# Side-chain substitutions in a minibinder against a DUF4878 protein

The target was a DUF4878 domain-containing protein from Moraxellaceae.

Target sequence: MKLAIYLAACGLIVACSSNDTTPSSKPSTVYEQYNDKIIQGISYEEEKSYFTDAKQAEIEQKIPQYMQQMKKNREQVIQMYQSISQSVARCKKIRLLEERIDGNTAYLSYEQTDICNPGSSHLQKQSVVMHNEQGWKIHQVEIAL

Starting minibinder: MKKLSDKEIRELAKQLIDIIKNENKGSMSKEELKDKYLMLPFFFPDDRAQSIAKEVVKEVLEQ

A model of the two together, with the target as the first chain:
């Protein structure tokens, strides 16, 4: 197993094991797993499974608008969306600062560092809101400067 | 603080453009890169932020 490589935030080879009977993971564990999967490349269906229903709907609402604006079909828009998400995730290193769970809502704060362009590290923090919808799901990600 | 100033939104858009450019250098046509830049406002939360991101993209594409 090449775990040391996986901790460097420079590409991660994910073991193929999926043990579906795990206990509820902490919100931060789920969010960090999502970021690792985005870095590696993830199907759109698997990515959506990390999101609340509301966040899935928000993304789906924008797709037809961008199909029209860019003269692309649905698959092309989704591919470009995921390509940008992957590029961004590969260039950011995140470190958990705070995790507060209040019932079915969790509030996470991460420090983020731009590892691709260190001379312009104006983005300092991510604020993440997660909801428990049969497991912790990503509801909102905001970057604070 | 969740409310970013116009200047902060501009800096965020520029940072994202640089990331897209650097992550895809040498492997992507100018047209594909342009398409990714044009999609960038998708990632901004409201009309004001999207409008500012569009301005930054337009400036980059007009160079």
């Amino acid at each position: 197993m090449k775990l040391a490589i996986y901790l460097a935030a420079c590409g991660l080879i994910v073991a193929c094991s999926s043990n579906d009977t795990t206990p509820s993971s902490k919100p931060s564990t789920v969010y960090e797993q999502y970021n690792d999967k985005i870095i590696q490349g993830i199907s759109y269906e698997e990515e959506k499974s990390y999101f609340t229903d509301a966040k899935q709907a928000e993304i789906e609402q924008k797709i037809p608008q961008y199909m029209q604006q860019m003269k692309k079909n649905r698959e092309q828009v989704i591919q470009m969306y995921q390509s940008i998400s992957q590029s961004v995730a590969r260039c950011k290193k995140i470190r958990l600062l705070e995790e507060r769970i209040d019932g079915n809502t969790a509030y996470l704060s991460y420090e983020q560092t731009d590892i691709c362009n260190p001379g312009s590290s104006h983005l300092q923090k991510q604020s993440v809101v997660m909801h428990n919808e049969q497991g912790w799901k990503i509801h909102q990600v905001e970057i604070a400067l | 603080m969740k409310k970013l100033s116009d200047k902060e939104i501009r800096e965020l858009a520029k940072q994202l453009i640089d990331i897209i450019k650097n992550e895809n250098k040498g492997s992507m046509s100018k047209e594909e890169l342009k398409d990714k830049y044009l999609m960038l406002p998708f990632f901004f939360p409201d009309d004001r932020a999207q409008s500012i991101a569009k301005e930054v993209v337009k400036e980059v594409l007009e160079q």

Nothing was measured in the laboratory: structures and outcomes alike were computed predictions.

1. F43E replaced a phenylalanine in the binder's second helix that rested against the target's Tyr81 and Ile84. The variant ranked far lower than the starting design, which remained the baseline. The binder could no longer be placed reliably on the target. Aromatic and aliphatic neighbors offer a carboxylate little in exchange for its water, so the substitution probably both removed a hydrophobic contact and added a cost of burial.

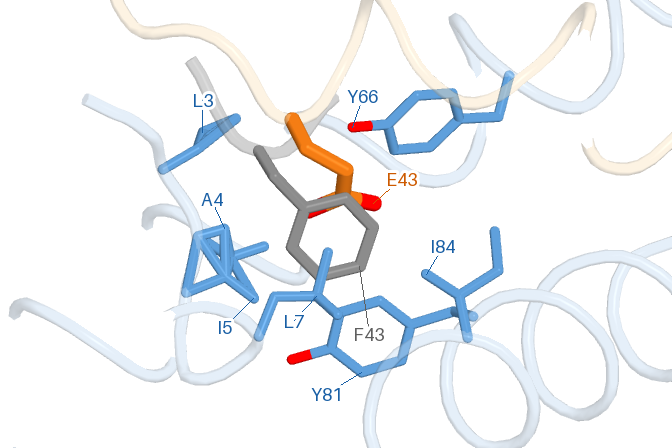
F43E near target Tyr66, Tyr81 and Ile84, with the old side chain in gray, the new one in orange and target residues in blue. The close-ups each come from a single predicted structure, whose polar contacts are dashed; the text counts only contacts that most of the models share.

2. L38Y altered a second-helix leucine that only grazed the target's Tyr66 and Met70. The calculation disfavored it. The tyrosine made the same marginal contacts, while binder Ile19 lost its packing against target Val88. The larger ring apparently found no additional surface to cover, although the local contacts did not explain the change at Ile19.

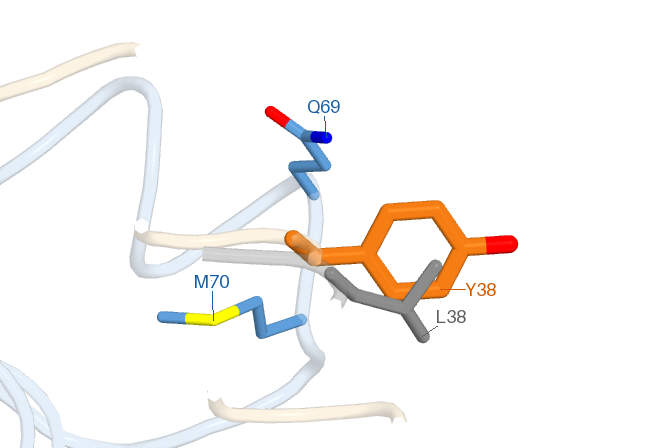
L38Y beside target Gln69 and Met70.

3. F42I/F43P exchanged both adjacent phenylalanines of the second helix. Phe42 had packed against the target's Ile59, Lys62, Tyr66 and Tyr81, with backbone hydrogen bonds to Lys62 and Tyr66, and Phe43 had covered target Tyr81 and Ile84. This variant fell far below the baseline and had no dependable binding pose. Loss of two broad rings was a likely cause, and proline may also have distorted the helix, but these effects could not be separated.

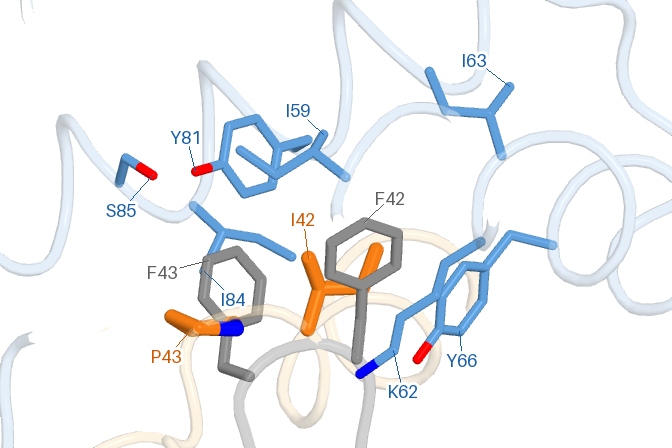
F42I/F43P among target Ile59, Lys62, Tyr66, Tyr81 and Ile84.

4. P41W put tryptophan in place of a second-helix proline that lightly brushed target Tyr66. It was strongly disfavored, and the position of the binder became uncertain. Losing so slight a contact could hardly account for this. The proline may instead have shaped the backbone that presented the binder's Phe42 and Phe43.

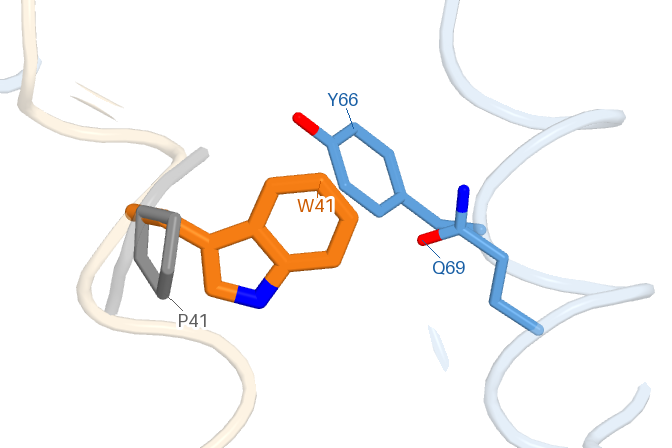
P41W next to target Tyr66 and Gln69.

5. D18L/F42E/F43Y changed a first-helix aspartate that just reached target Asn117, together with the two phenylalanines lying against the target's helices around Tyr66, Tyr81 and Ile84. The combination ranked lower than the baseline. No trustworthy arrangement of the complex emerged. A charge at position 42 plausibly suited that largely nonpolar site poorly, though the other two substitutions could have contributed in either direction.

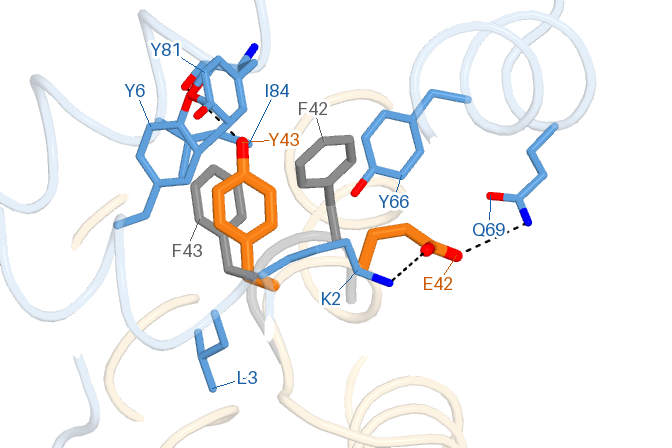
F42E/F43Y with target Tyr66, Gln69, Tyr81 and Ile84.

6. Q50A shortened a glutamine in the binder's third helix that had no persistent contact with the target. The variant ranked far higher and became the baseline. Ala50 likewise made no lasting contact; elsewhere, binder Phe42 gained packing against target Ile63, and binder Met39 lost it against target Tyr66. These small changes did not explain so large a gain. Alanine has a high helix propensity, so an effect on the binder's own fold was one possibility.

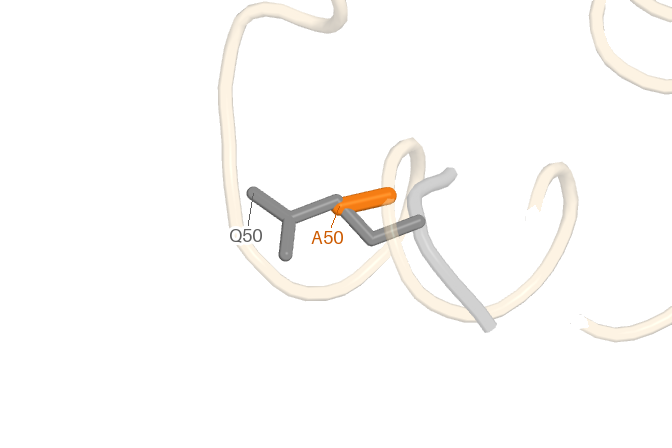
Q50A, with no target residue near enough to be drawn.

7. L12F/F43L exchanged residue types between a first-helix leucine lying on target Ile143 and the phenylalanine lying on target Tyr81 and Ile84. The calculation strongly disfavored the pair and could not settle on a pose. Leucine kept position 43 hydrophobic, which hinted that the size or flatness of the ring also mattered. The simultaneous change at position 12 left that reading unproven.

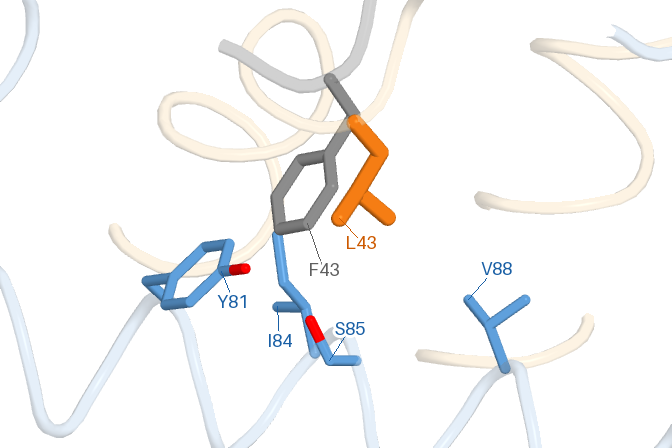
F43L facing target Tyr81, Ile84, Ser85 and Val88.

8. F42I, made alone, replaced the residue that contacted target Ile59, Lys62, Ile63, Tyr66 and Tyr81. It ranked far lower than the baseline. Isoleucine still touched Lys62, Tyr66 and Tyr81, but lost both target isoleucines and the backbone hydrogen bond to Lys62. New contacts from binder Leu4 to target Ile143 and Ala144, and from binder Asp35 to target Met80, did not compensate. Hydrophobicity alone thus seemed insufficient: the shorter, branched side chain probably lacked the reach to fill the site.

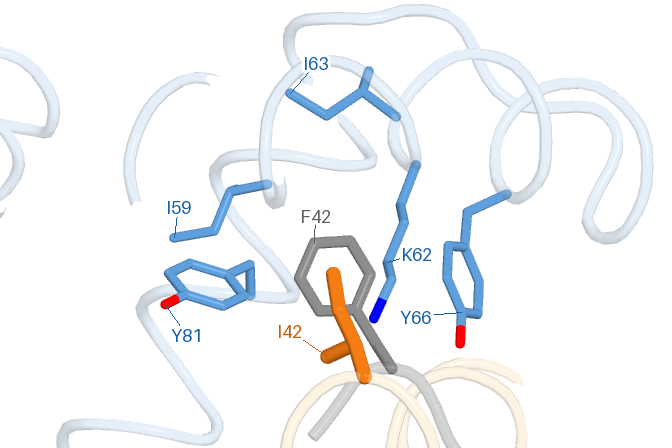
F42I among target Ile59, Lys62, Ile63, Tyr66 and Tyr81.

9. Q15T/E23T/P41R altered two polar residues of the first helix and the proline beside target Tyr66. Gln15 had hydrogen-bonded to target Gln124, while Glu23 had hydrogen-bonded to target Ser87 and lain against it and Cys91. The result was a far lower rank, with no reliable model of the new contacts. Threonine may have been too short to keep those bonds, but removal of Pro41, as in variant 4, was also a plausible cause.

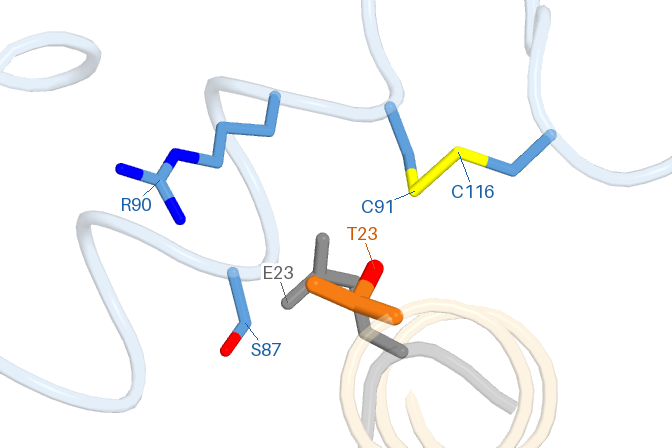
E23T near target Ser87, Arg90 and Cys91.

10. D35E/K36G/M39V changed three residues of the second helix. Asp35 had formed a salt bridge with target Lys72 and touched Met70, and Lys36 had hydrogen-bonded to target Ser83 and touched Ile84. Met39 had reached among the target's Met70, Val77, Met80, Tyr81 and Ile84. The variant was strongly disfavored. Glu35 kept the salt bridge, but Gly36 made almost no contact, and Val39 gained target Tyr66 while losing Val77 and Tyr81. The binder shifted, and its hydrogen bonds to target Ser87 and Lys62 disappeared. Valine probably underfilled the methionine's site, and glycine may have loosened the helix.

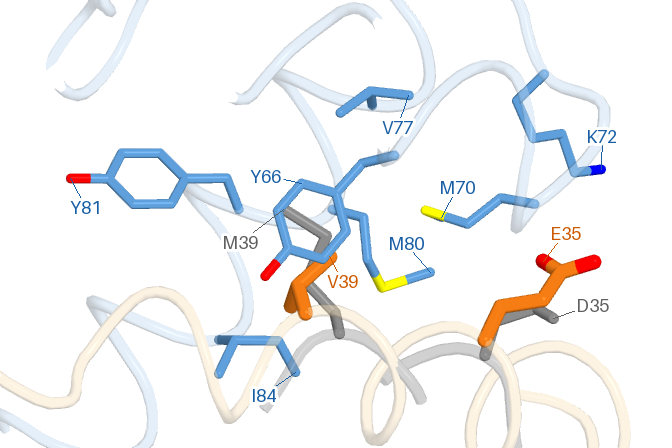
D35E/M39V with target Met70, Lys72, Val77, Met80 and Tyr81.

11. I19F enlarged a first-helix residue that sat against target Ser87, Val88 and Cys91. The ranking was essentially unchanged, and the baseline kept its isoleucine. The ring retained Val88 and Cys91, gave up Ser87 and extended to the target's Lys92 and Asp114. The site evidently had room for it, but covering charged residues with a nonpolar ring probably brought little benefit.

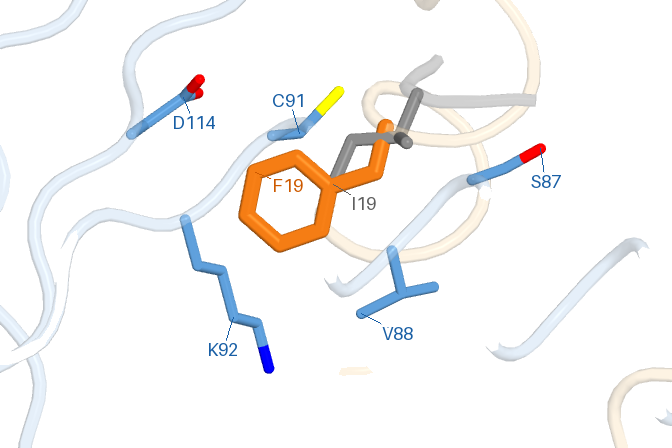
I19F beside target Ser87, Val88, Cys91, Lys92 and Asp114.

12. M1F/Q15R replaced the binder's N-terminal methionine, which lay on target Ser127, Val129 and Glu142, and the first-helix glutamine bonded to target Gln124. The calculation favored this variant, and both substitutions entered the baseline. Phe1 kept the methionine's partners and added target Gln140. Arg15 traded the hydrogen bond for a salt bridge with target Asp114 and packing against His122. The charge pairing, the wider coverage of the target's strands, or both could have produced the gain.

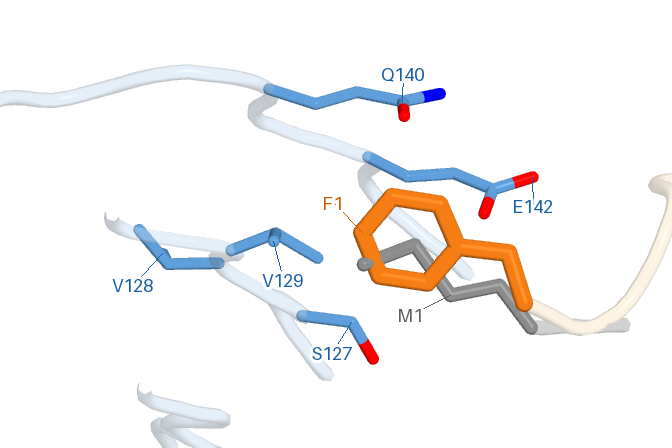
M1F against target Ser127, Val129, Gln140 and Glu142.

13. L12Y/K36A/A49E made one substitution in each helix. Leu12 had touched target Ile143, Lys36 had engaged target Ser83 and Ile84, and Ala49 had no regular partner on the target. The variant ranked higher and was carried forward whole. Tyr12 spanned target Gln124 and Ile143, Ala36 gave up the hydrogen bond but fitted against target Met80 and Ile84, and Glu49 made no sustained contact. The binder also moved: its Phe1 left target Glu142 and met Lys125 and Ala144, its Leu4 reached target Leu145, and its Phe42 lost target Ile63 and the backbone bond to Lys62. Tyrosine may have suited a partly polar strand surface, and alanine a close approach between helices, but no single substitution could be credited.

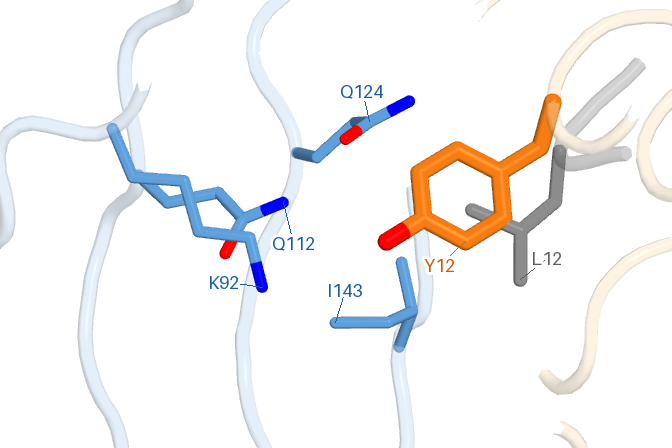
L12Y near target Lys92, Gln112, Gln124 and Ile143.

14. R15E/F42Y/F43N changed the arginine that paired with target Asp114 and touched Asn117, along with both second-helix phenylalanines. Phe42 had contacted target Ile59, Lys62, Tyr66 and Tyr81, and Phe43 target Tyr81, Ile84 and Ser85. This combination ranked far below the baseline. Glu15 formed a salt bridge with target Lys92 and a hydrogen bond to Gln124, but lay close to the like charge of Asp114. Tyr42 hydrogen-bonded to target Gln65 while losing Ile59 and Tyr81, and Asn43 scarcely reached Tyr81. The new polar bonds apparently could not offset the lost packing and the likely repulsion.

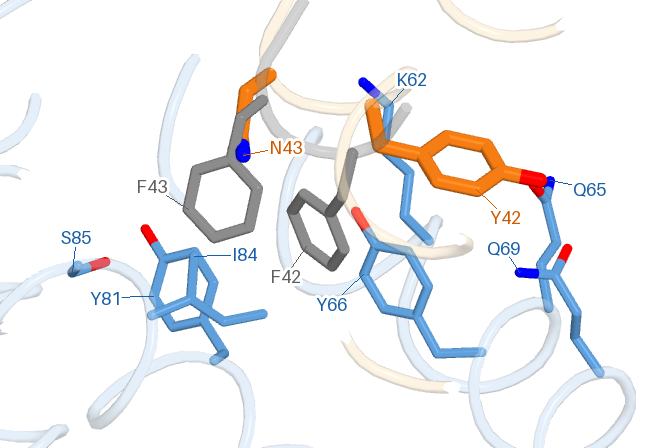
F42Y/F43N with target Lys62, Gln65, Tyr66, Tyr81 and Ile84.

15. F43P, this time alone, replaced the ring resting on target Tyr81, Ile84 and Ser85. The calculation disfavored it heavily. Proline kept no consistent contact with the target, while the other contacts were preserved. This pointed to the ring's packing as a major part of the predicted binding, although proline's restricted backbone may have added to the penalty.

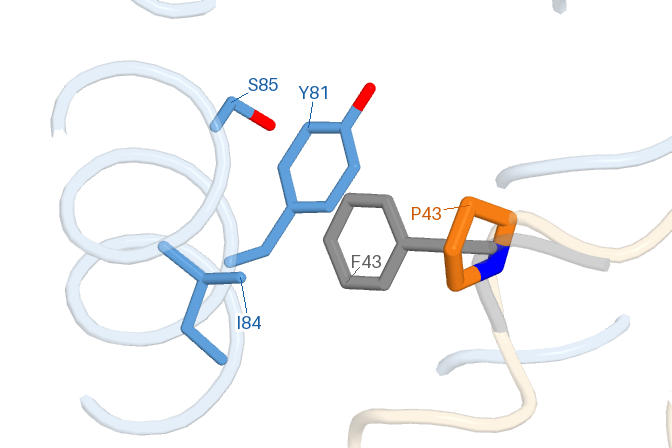
F43P opposite target Tyr81, Ile84 and Ser85.

16. E23D/M39I/F42N altered the glutamate touching target Cys91, the methionine enclosed by target Tyr66, Met70, Val77, Met80, Tyr81 and Ile84, and the phenylalanine bridging target Ile59, Lys62, Tyr66 and Tyr81. The rank dropped steeply. Asp23 hydrogen-bonded to target Ser87, but Ile39 missed target Val77 and Tyr81, and Asn42 retained only target Tyr66. Binder Glu8 also parted from target Leu145. Isoleucine lost the same partners at position 39 as valine had, suggesting that β-branched residues lacked methionine's reach, though Asn42 alone might have explained the outcome.

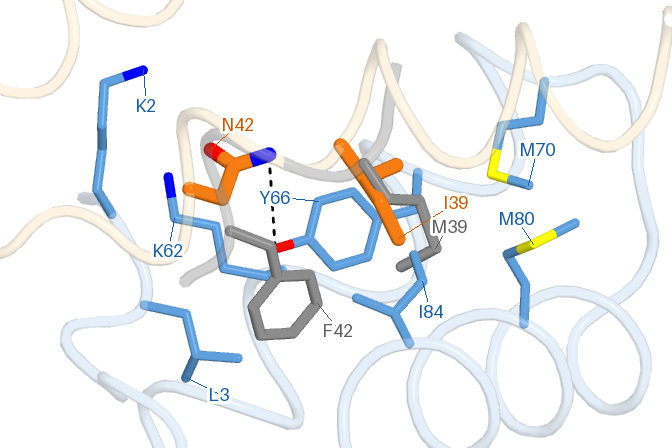
M39I/F42N among target Lys62, Tyr66, Met70, Met80 and Ile84.

17. I19K/L38H/M39A replaced the isoleucine lying on target Ser87 and Cys91, the leucine skimming target Tyr66, and the methionine seated between the target's helices. It ranked far lower, leaving the baseline unchanged. The pose was too uncertain for contacts to be assigned. Alanine presumably left the methionine's site largely empty, and the two polar replacements may have added to the loss.

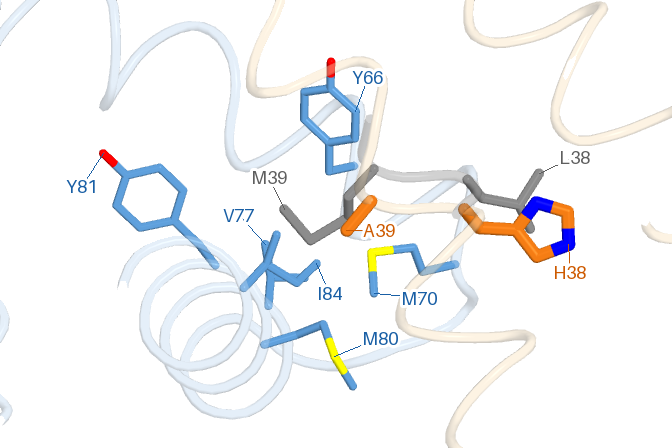
L38H/M39A near target Tyr66, Met70, Val77, Met80 and Tyr81.

The best design overall was variant 13, which carried M1F/L12Y/Q15R/K36A/A49E/Q50A. It ranked far higher than the starting design, and its interface was predicted with confidence.

Final sequence: FKKLSDKEIREYAKRLIDIIKNENKGSMSKEELKDAYLMLPFFFPDDREASIAKEVVKEVLEQ

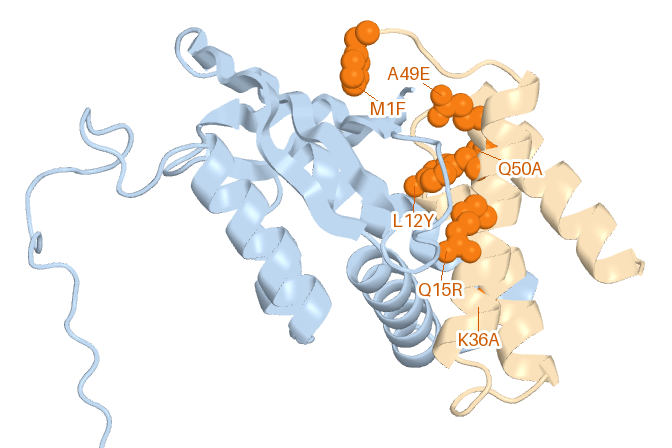
The whole final complex, with the target in pale blue, the binder in pale orange and the side chains that differ from the start as orange spheres.

The predictions favored a binder that laid Met39, Phe42 and Phe43 against the target's helical surface around Tyr66, Tyr81 and Ile84. Single substitutions supported phenylalanine at both 42 and 43. The case for a long, flexible, nonpolar side chain at 39 rested on its contacts and on combined changes. Beside this core, the preferred design kept Pro41, an acidic residue at 35 facing target Lys72, and hydrophobic residues at 16, 19 and 20, with isoleucine and phenylalanine ranking alike at 19.

The predicted gains came from outside that core. Alanine at 50, away from the interface, was strongly favored on its own. The others were favored only in groups: phenylalanine at 1 on the target's strands with arginine at 15 opposite target Asp114, and tyrosine at 12 over target Gln124 and Ile143 with alanine at 36 and glutamate at 49. The calculation disfavored tyrosine at 38 and every variant that replaced Pro41 or put a smaller, β-branched or more polar residue at 39, 42 or 43, even when new hydrogen bonds formed.